# Designing a minibinder for a thiol:disulfide interchange protein

The target is a thiol:disulfide interchange protein from Enterobacteriaceae.

Target sequence: MKKYLLPFVALLLSFGAQAASYSDGKEFVSLKKTVQDAPPVLEFFSFYCPSCYQYDEVMKVADSVKKKLPSGVTLTQYHASFMGPLGEDLTHAWSVAKLLQVEDKVKPLMFEAVQKNRSVNTVDDIRAVFEKAGVNASDFDAAWNSFAVKSLTAKQNAMAQAVELSGVPAMFVKGQYQVNPKGLNTQDVSAFVTHFAETVDYLLNAR

Starting binder: QTFSDSFDPDTFAASRLIQIRSYFGNVEDIDFEEPLAYIKERWREAKTEDEKFRVFLAMEMLVDAMREAAKQ

Predicted structure:
């Protein structure tokens, strides 16, 4: 539908502030089938994904979501394997970051290395990013080859299949809902990110 | 750190088209060229970070439409 895409884009650029209300098909969509073992709040991203860089490092969407979460509820971030030549290796690297509890150090450095410097072409290059994050080579190699990391990698890949992941970034709530960014307030970054985080909180309490 | 420093519409579109084609096959029966040119012009005109944010969201919407068309 060639002629509909241009008017559609023009309409989106004209959006101002929207009245706050929550309905299926607006701020969120319901999954076809509930994923019972999903983390309560789950984000998929990829280090190859340009939008994921914007969301996490520029707009700070994940940080804003975390700030509104109830006690005992965490944001889980999984890596999607389908983008780029090292997609599966980067999911494995993200499992290492989880095991070693260095996600916050590794994420910005890996985004920079992959997207800005374009310096990640082999697993050795991935190790170099972890070394820059303060993880020595022997700890990286032990984790990389461990059964615990293999299990975490399989868990991330299985969850991507269970939610029928076809694009990133994607935010899921209770394995039932996916946040729909196109239905959020687009006035400015602050309004968008606030509405995004409020939507996650709303969905956590939805029946 | 800012949209000005980190977002490039041409690189973004090229990366997403390659990804969609490899995952869902051929999408050439849908003309994305005009919407992409429109977004790139809006990017050149954008002066504030909020304006650039809105262009970024429009690009995201275009990518979503391309993905949905590819599923057909």
């Amino acid at each position: 539908m060639k002629k509909y895409l241009l008017p559609f884009v023009a309409l989106l650029l004209s959006f101002g502030a929207q009245a706050a209300s929550y309905s299926d098909g607006k701020e969120f969509v319901s999954l076809k089938k509930t994923v019972q073992d999903a983390p309560p709040v789950l984000e998929f991203f990829s280090f190859y994904c340009p939008s994921c860089y914007q969301y996490d490092e520029v707009m700070k969407v994940a940080d804003s979501v975390k700030k509104k979460l109830p006690s005992g509820v965490t944001l889980t971030q999984y890596h999607a394997s389908f983008m780029g030549p090292l997609g599966e290796d980067l999911t494995h690297a993200w499992s290492v970051a989880k095991l070693l509890q260095v996600e916050d150090k590794v994420k910005p450095l890996m985004f920079e290395a992959v997207q800005k410097n374009r310096s990640v072409n082999t697993v050795d290059d991935i190790r170099a990013v972890f070394e820059k994050a303060g993880v020595n080579a022997s700890d990286f190699d032990a984790a990389w080859n461990s059964f615990a990391v293999k299990s975490l990698t399989a868990k991330q890949n299985a969850m991507a299949q269970a939610v029928e992941l076809s694009g990133v970034p994607a935010m899921f709530v209770k394995g039932q809902y996916q946040v729909n960014p196109k239905g959020l307030n687009t006035q400015d970054v602050s309004a968008f990110v606030t509405h995004f985080a409020e939507t996650v909180d709303y969905l956590l309490n939805a029946r | 750190q800012t949209f000005s420093d980190s977002f490039d519409p041409d690189t973004f579109a090229a990366s997403r088209l390659i990804q969609i084609r490899s995952y869902f096959g051929n999408v050439e029966d849908i003309d994305f060229e005009e919407p992409l040119a429109y977004i790139k012009e809006r990017w050149r005109e954008a002066k504030t970070e909020d304006e650039k944010f809105r262009v970024f969201l429009a690009m995201e919407m275009l990518v979503d439409a391309m993905r949905e068309a590819a599923k057909q």

All structures and binding outcomes here are computed predictions, not laboratory measurements.

## Variant 1: Q19E and Y23L

In the binder's first helix, Q19 rests against target F82 and M83, and Y23 against F82. What do Q19E and Y23L do?

Prediction: They are predicted to strengthen binding, and this variant becomes the parent for further mutations. E19 keeps both contacts and adds a hydrogen bond to the target's V168 backbone, while L23 touches target F82 and S166. Either gain could contribute.

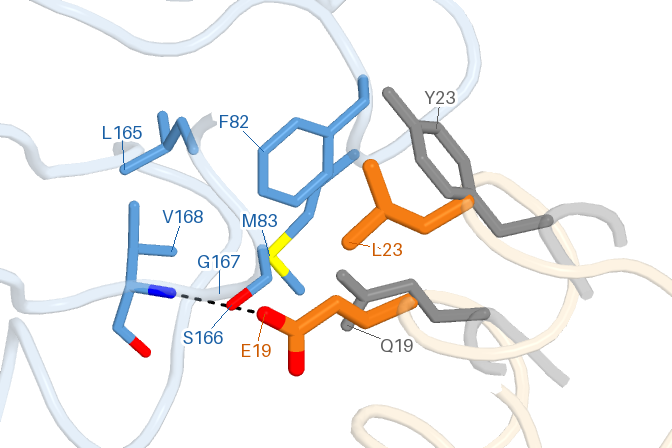
Q19E and Y23L near target F82, M83, S166 and V168, with old side chains gray, new ones orange and target residues blue. In every panel, a dashed line is a polar contact in that particular model; the text counts only contacts that most of the models share.

## Variant 2: R16F and L57M

Binder R16, in helix 1, hydrogen-bonds to the target's V168 backbone. L57, in helix 3, lies against target T186 and F192. How do R16F and L57M fare?

Prediction: Binding is predicted to strengthen, making this the new parent. F16 has no steady target contact, and binder E19 also loses its V168 bond. M57 keeps leucine's partners, while binder R67 gains contact with target G167 and binder K71 bonds to target S166. Flexible methionine may fit better, but neither mutation is tested alone.

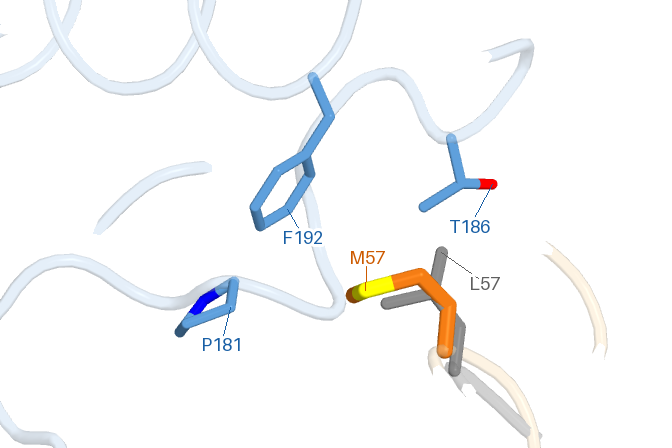
L57M beside target P181, T186 and F192.

## Variant 3: T2S and K71R

T2, in the binder's N-terminal loop, grazes target V58, and K71, in helix 3, hydrogen-bonds to target S166. What follows from T2S and K71R?

Prediction: The pair is predicted to weaken binding, so the parent stays. Both contacts persist, but binder D50 sits near target D188 and binder R67 leaves target G167. Repulsion between the two acids may contribute.

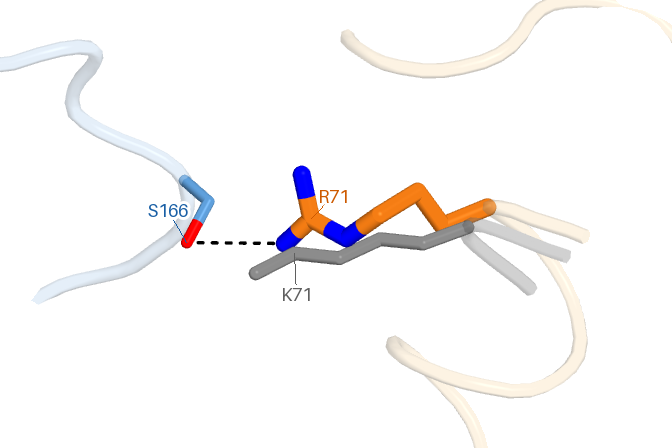
K71R beside target S166.

## Variant 4: F53L and K71A

Binder F53, in helix 3, nestles among target M59, T186, D188, V189 and F192, while K71 bonds to target S166. What happens with F53L and K71A?

Prediction: Predicted binding weakens sharply, and both are dropped. L53 loses target M59 and F192, and A71 makes no steady contact. Leucine probably cannot span this largely hydrophobic site, though the missing hydrogen bond may also matter.

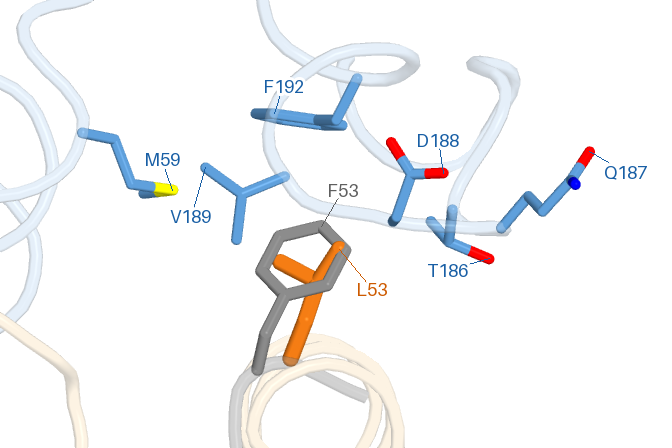
F53L among target M59, T186, D188, V189 and F192.

## Variant 5: Q1M and M61Y

Binder Q1 touches and hydrogen-bonds to target Y53, and M61, in helix 3, leans on target K182. How do Q1M and M61Y affect binding?

Prediction: They are predicted to weaken it, and neither is kept. M1 touches target Y53 and V58 without the hydrogen bond, while Y61 adds one to the target's K182 backbone. The cost may lie in the lost Y53 bond, or in binder F7 and T11 releasing target Q54 and R118.

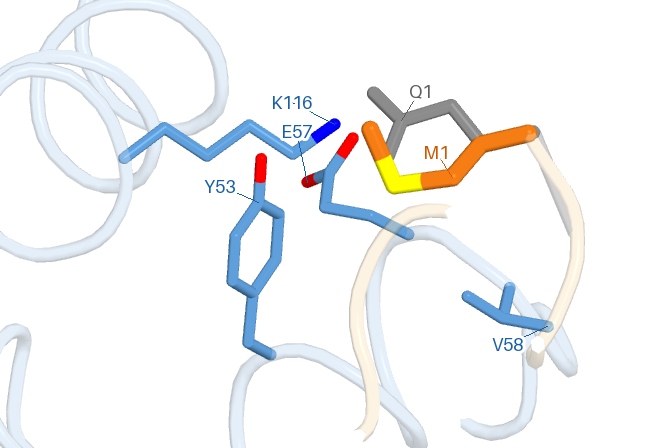
Q1M near target Y53, E57 and V58.

## Variant 6: D50S and F53L

In helix 3, binder D50 brushes target D188, and F53 reaches from target M59 to F192. What comes of D50S with F53L?

Prediction: Binding is predicted to weaken greatly, so the parent stands. The binder shifts, with S50 touching target Q187 and bonding to the T186 backbone, and L53 retaining only target T186 and F192. A second large loss involving F53L suggests that the ring matters.

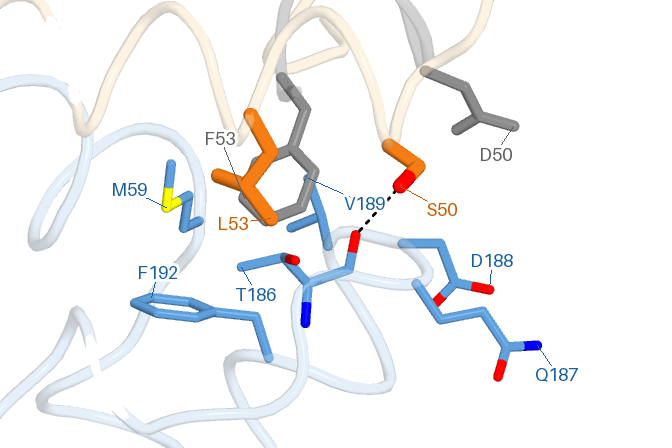
F53L and D50S near target M59, T186, Q187 and F192.

## Variant 7: T11S and F56L

Binder T11, in helix 1, hydrogen-bonds to target R118. F56, in helix 3, sits against target S51, Q54, Y55 and M59. What do T11S and F56L change?

Prediction: A large weakening of binding is predicted, and both are discarded. S11 preserves its bond, but L56 reaches only target Q54. Lost aromatic packing is the likelier cause, although binder M61 and K71 also lose contacts.

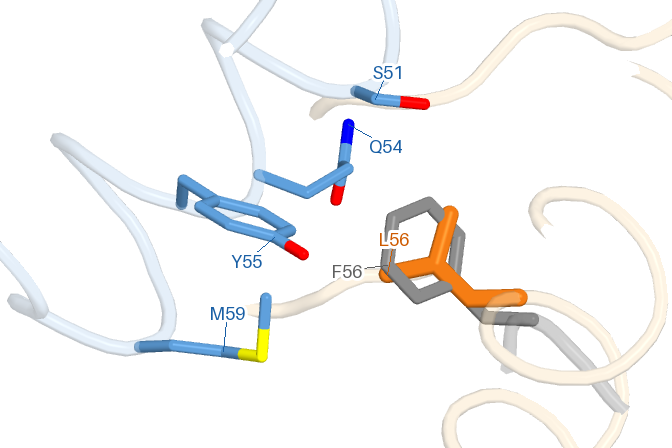
F56L beside target S51, Q54, Y55 and M59.

## Variant 8: L23A and M57L

Binder L23 touches target F82 and S166, and M57 meets target T186 and F192. How does L23A with M57L compare with the parent?

Prediction: The combination is predicted to weaken binding and is set aside. L57 keeps the same partners, while A23 has no steady ones, and binder E19 and S22 lose target F82. Alanine may be too small to support this patch. Binder D64 also loses its salt bridge to target K182.

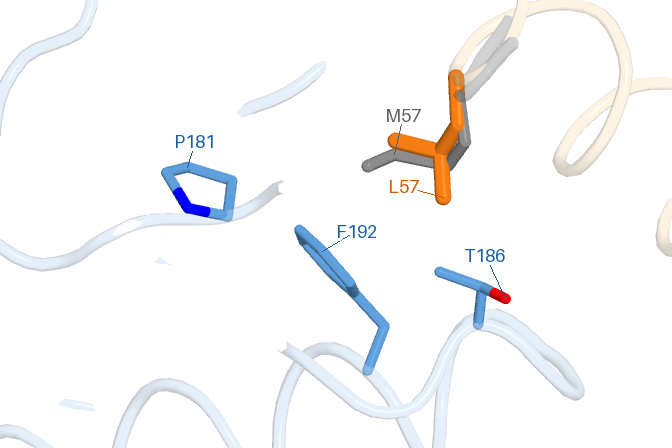
M57L near target P181, T186 and F192.

## Variant 9: F53H and F56H

Binder F53 and F56 both touch target M59, with F53 also meeting target F192 and F56 target Y55. What is expected of F53H and F56H?

Prediction: They are predicted to weaken binding severely, and the parent remains. The binder cannot be placed reliably, so its contacts are unknown. Histidine is aromatic but smaller and more polar than phenylalanine, probably a poor match for these hydrophobic neighbors.

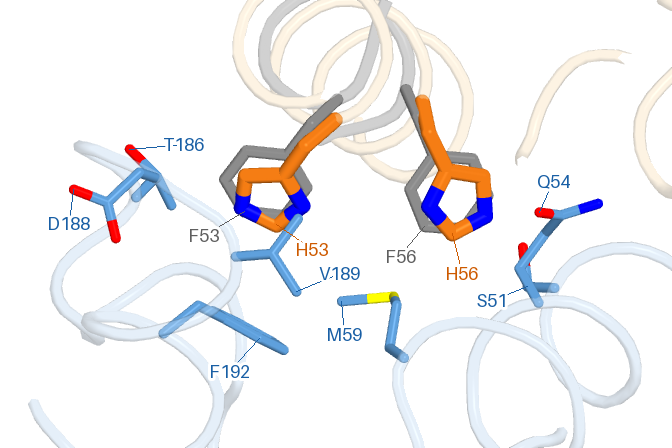
F53H and F56H with target S51, Q54, M59, V189 and F192.

## Variant 10: F7N and E60R

Binder loop residue F7 lies against target Q54, and E60, in helix 3, hydrogen-bonds to target S51. Where do F7N and E60R lead?

Prediction: Modelled binding weakens, so neither carries forward. R60 still bonds to target S51, but N7 only skims target Q54. Binder F3, S6 and T11 also lose contacts, suggesting a less well seated N-terminal segment.

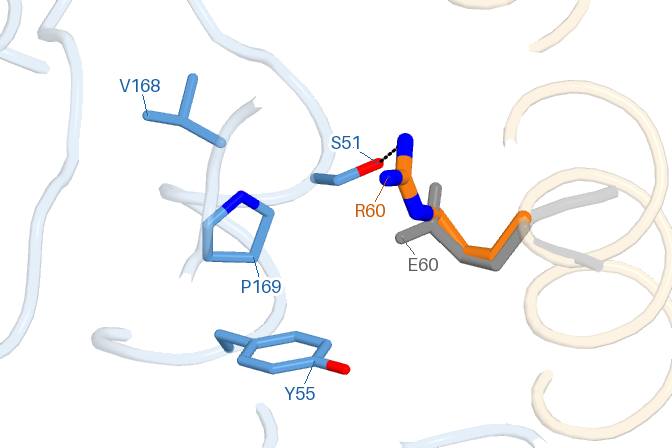
E60R near target S51, Y55, V168 and P169.

## Variant 11: L23Y and R54Q

Binder L23 contacts target F82 and S166, and R54, in helix 3, bonds to the target's Q187 backbone. What do L23Y and R54Q do?

Prediction: Predicted binding is about unchanged, and the parent is retained. Y23 keeps leucine's contacts and bonds to the target's L165 backbone, while the new glutamine bonds to the backbone of target T186 and Q187. Hydrogen bonds lost by binder S22 and K71 may offset these gains.

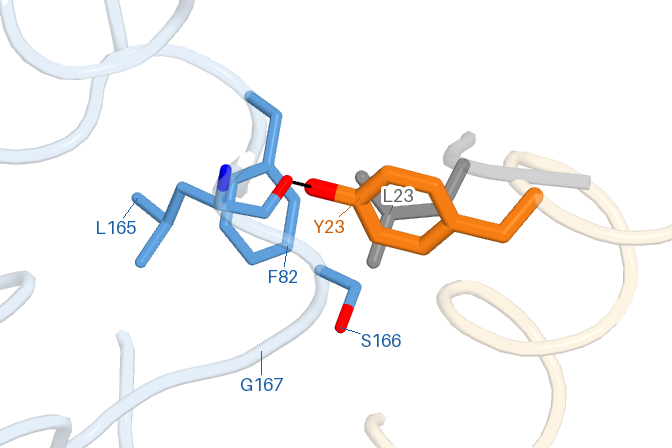
L23Y beside target F82, L165 and S166.

## Variant 12: Q1A and S6Y

In the binder's loop, Q1 bonds to target Y53, while S6 touches it and bonds to target Q54 through both backbone and side chain. How do Q1A and S6Y fare?

Prediction: They are predicted to weaken binding and are dropped. A1 merely grazes target E57 and V58. Y6 touches target Y53 and V58 but keeps only its backbone bond to Q54. The added bulk apparently fails to replace the side-chain hydrogen bonds.

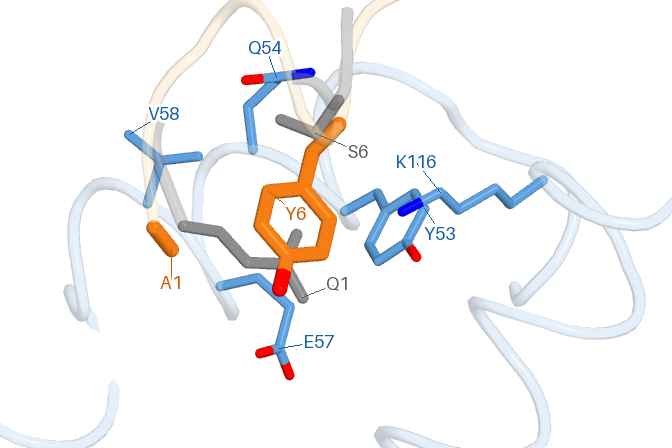
S6Y and Q1A near target Y53, Q54, E57 and V58.

## Variant 13: E19D and M57Q

Binder E19 rests against target F82, and M57 against target T186 and F192. What results from E19D and M57Q?

Prediction: Binding is predicted to weaken markedly, leaving the parent in place. The shorter D19 trades target F82 for P50 and M83, and Q57 hardly reaches methionine's partners. A polar amide likely suits that site less than methionine or leucine does, but either mutation could be responsible.

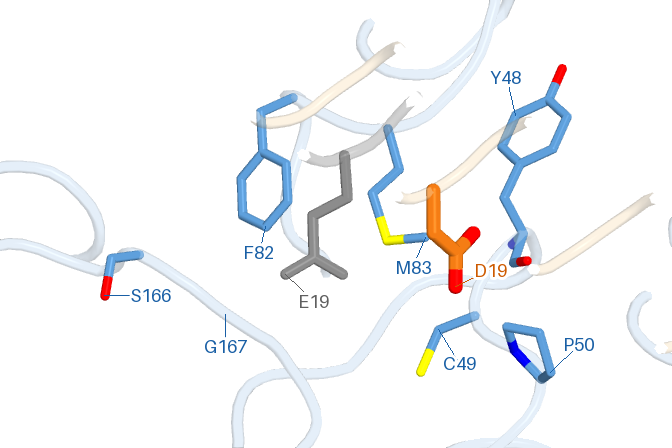
E19D near target P50, F82 and M83.

## Variant 14: E60Q and K71L

Binder E60 and K71 hydrogen-bond to target S51 and S166, respectively. What is the effect of E60Q and K71L?

Prediction: Weaker binding is predicted, and neither is adopted. Q60 keeps its bond, whereas L71 cannot make a side-chain hydrogen bond and loses steady contact. Binder L23 and R67 also release target S166 and G167, so a looser hold on that loop is plausible.

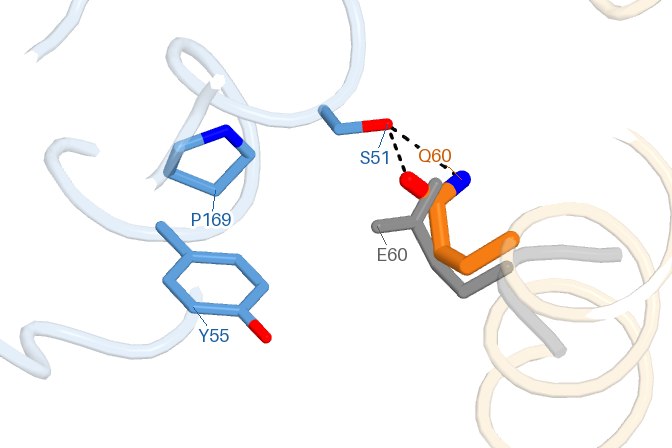
E60Q beside target S51, Y55 and P169.

## Variant 15: F53A and D64E

Binder F53 sits among target M59, V189 and F192, and D64, also in helix 3, forms a salt bridge with target K182. What happens with F53A and D64E?

Prediction: These are predicted to weaken binding greatly and are rejected. A53 only brushes target V189, and E64 touches target K182 without the salt bridge. Vacating the ring's site probably dominates, though the bridge may count too.

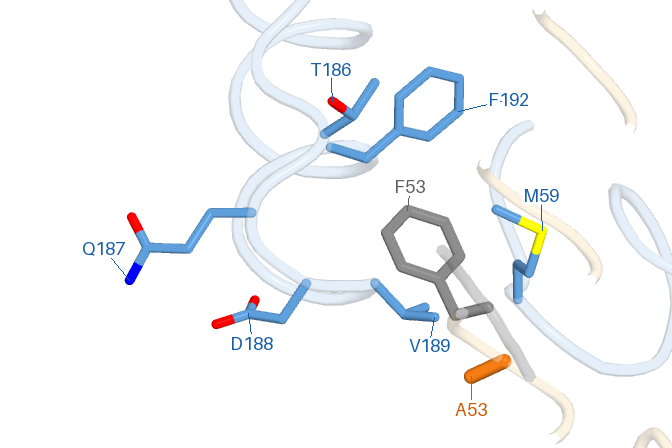
F53A among target M59, T186, V189 and F192.

## Variant 16: S6E and F53V

Binder S6 hydrogen-bonds to target Q54, and F53 occupies the site between target M59 and F192. How does binding respond to S6E and F53V?

Prediction: It is predicted to weaken steeply, so the parent stays. No reliable bound arrangement emerges to explain why. Valine may be too small, consistent with the other F53 replacements, but S6E could contribute.

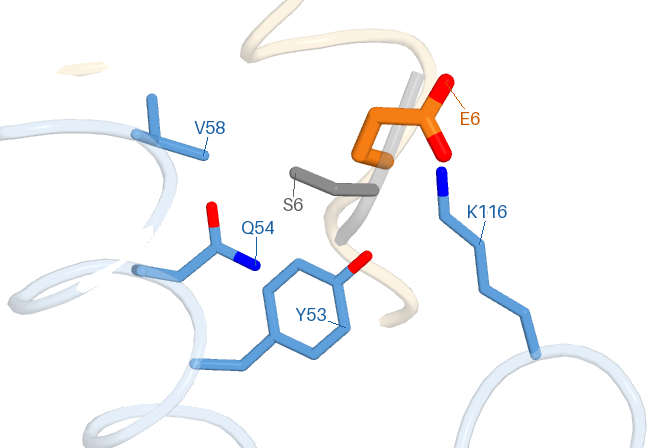
S6E near target Y53, Q54 and V58, with the variant laid onto the parent's pose.

## Variant 17: D5V and E19K

The backbone of binder loop residue D5 hydrogen-bonds to target K116, and E19 touches target F82. What follows from D5V and E19K?

Prediction: Computed binding weakens substantially, and both are discarded. The binder shifts, V5 has no steady contact, and K19 bonds to target S51 instead of touching F82. As with E19D, leaving F82 may be costly, although other contacts vanish too.

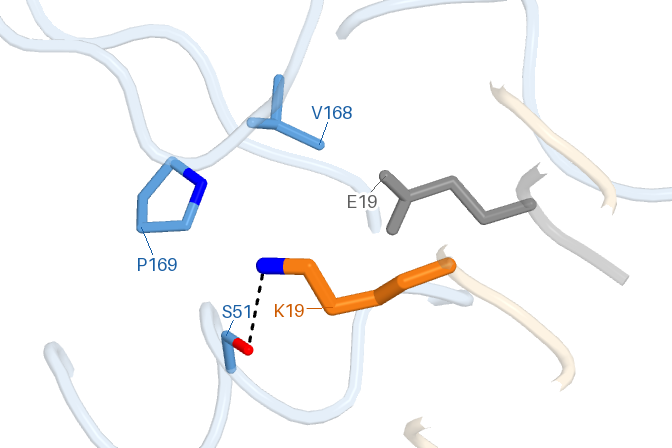
E19K near target S51, V168 and P169, with the parent laid onto the new pose.

## Variant 18: F7T and T11Y

Binder F7 lies against target Q54, and T11 bonds to target R118. What do F7T and T11Y bring?

Prediction: The pair is predicted to weaken binding and is not kept. T7 hydrogen-bonds to target Q54, while Y11 bonds to the target's Y48 backbone and touches P50, Q115 and R118. These gains do not explain the result, though both F7 replacements remove a ring that may support the loop.

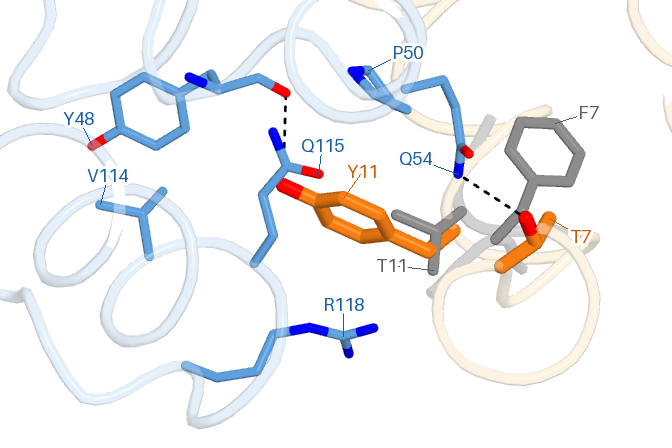
T11Y and F7T near target Y48, P50, Q54, Q115 and R118.

## What the target wants from a binder

The best design is variant 2, carrying R16F, Q19E, Y23L and L57M. It is predicted to bind far more strongly than the starting binder, with a confidently modelled interface.

Final binder: QTFSDSFDPDTFAASFLIEIRSLFGNVEDIDFEEPLAYIKERWREAKTEDEKFRVFMAMEMLVDAMREAAKQ

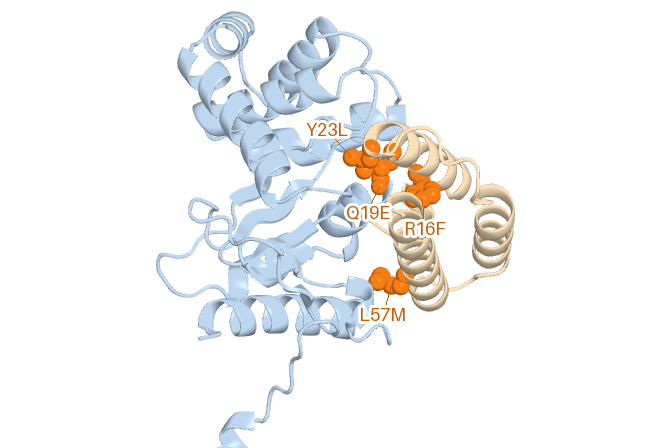
The final complex, with the target pale blue, the binder pale orange and side chains that differ from the start as orange spheres.

The predictions favor phenylalanines at binder positions 53 and 56, the first against target M59, V189 and F192, the second against target S51, Q54, Y55 and M59. Beside them, binder position 57 appears to want a hydrophobic side chain such as methionine. Near target F82, they favor binder E19 and a sizable residue at 23, either leucine or tyrosine.

Around this core, the predictions favor keeping binder Q1, S6 and F7 against target Y53 and Q54, and the polar links from binder T11, E60, D64 and K71 to target R118, S51, K182 and S166, respectively. They disfavor smaller or more polar residues at binder 53 and 56, glutamine at 57, and aspartate or lysine at 19. Because the mutations come in pairs, each single-position preference remains an inference.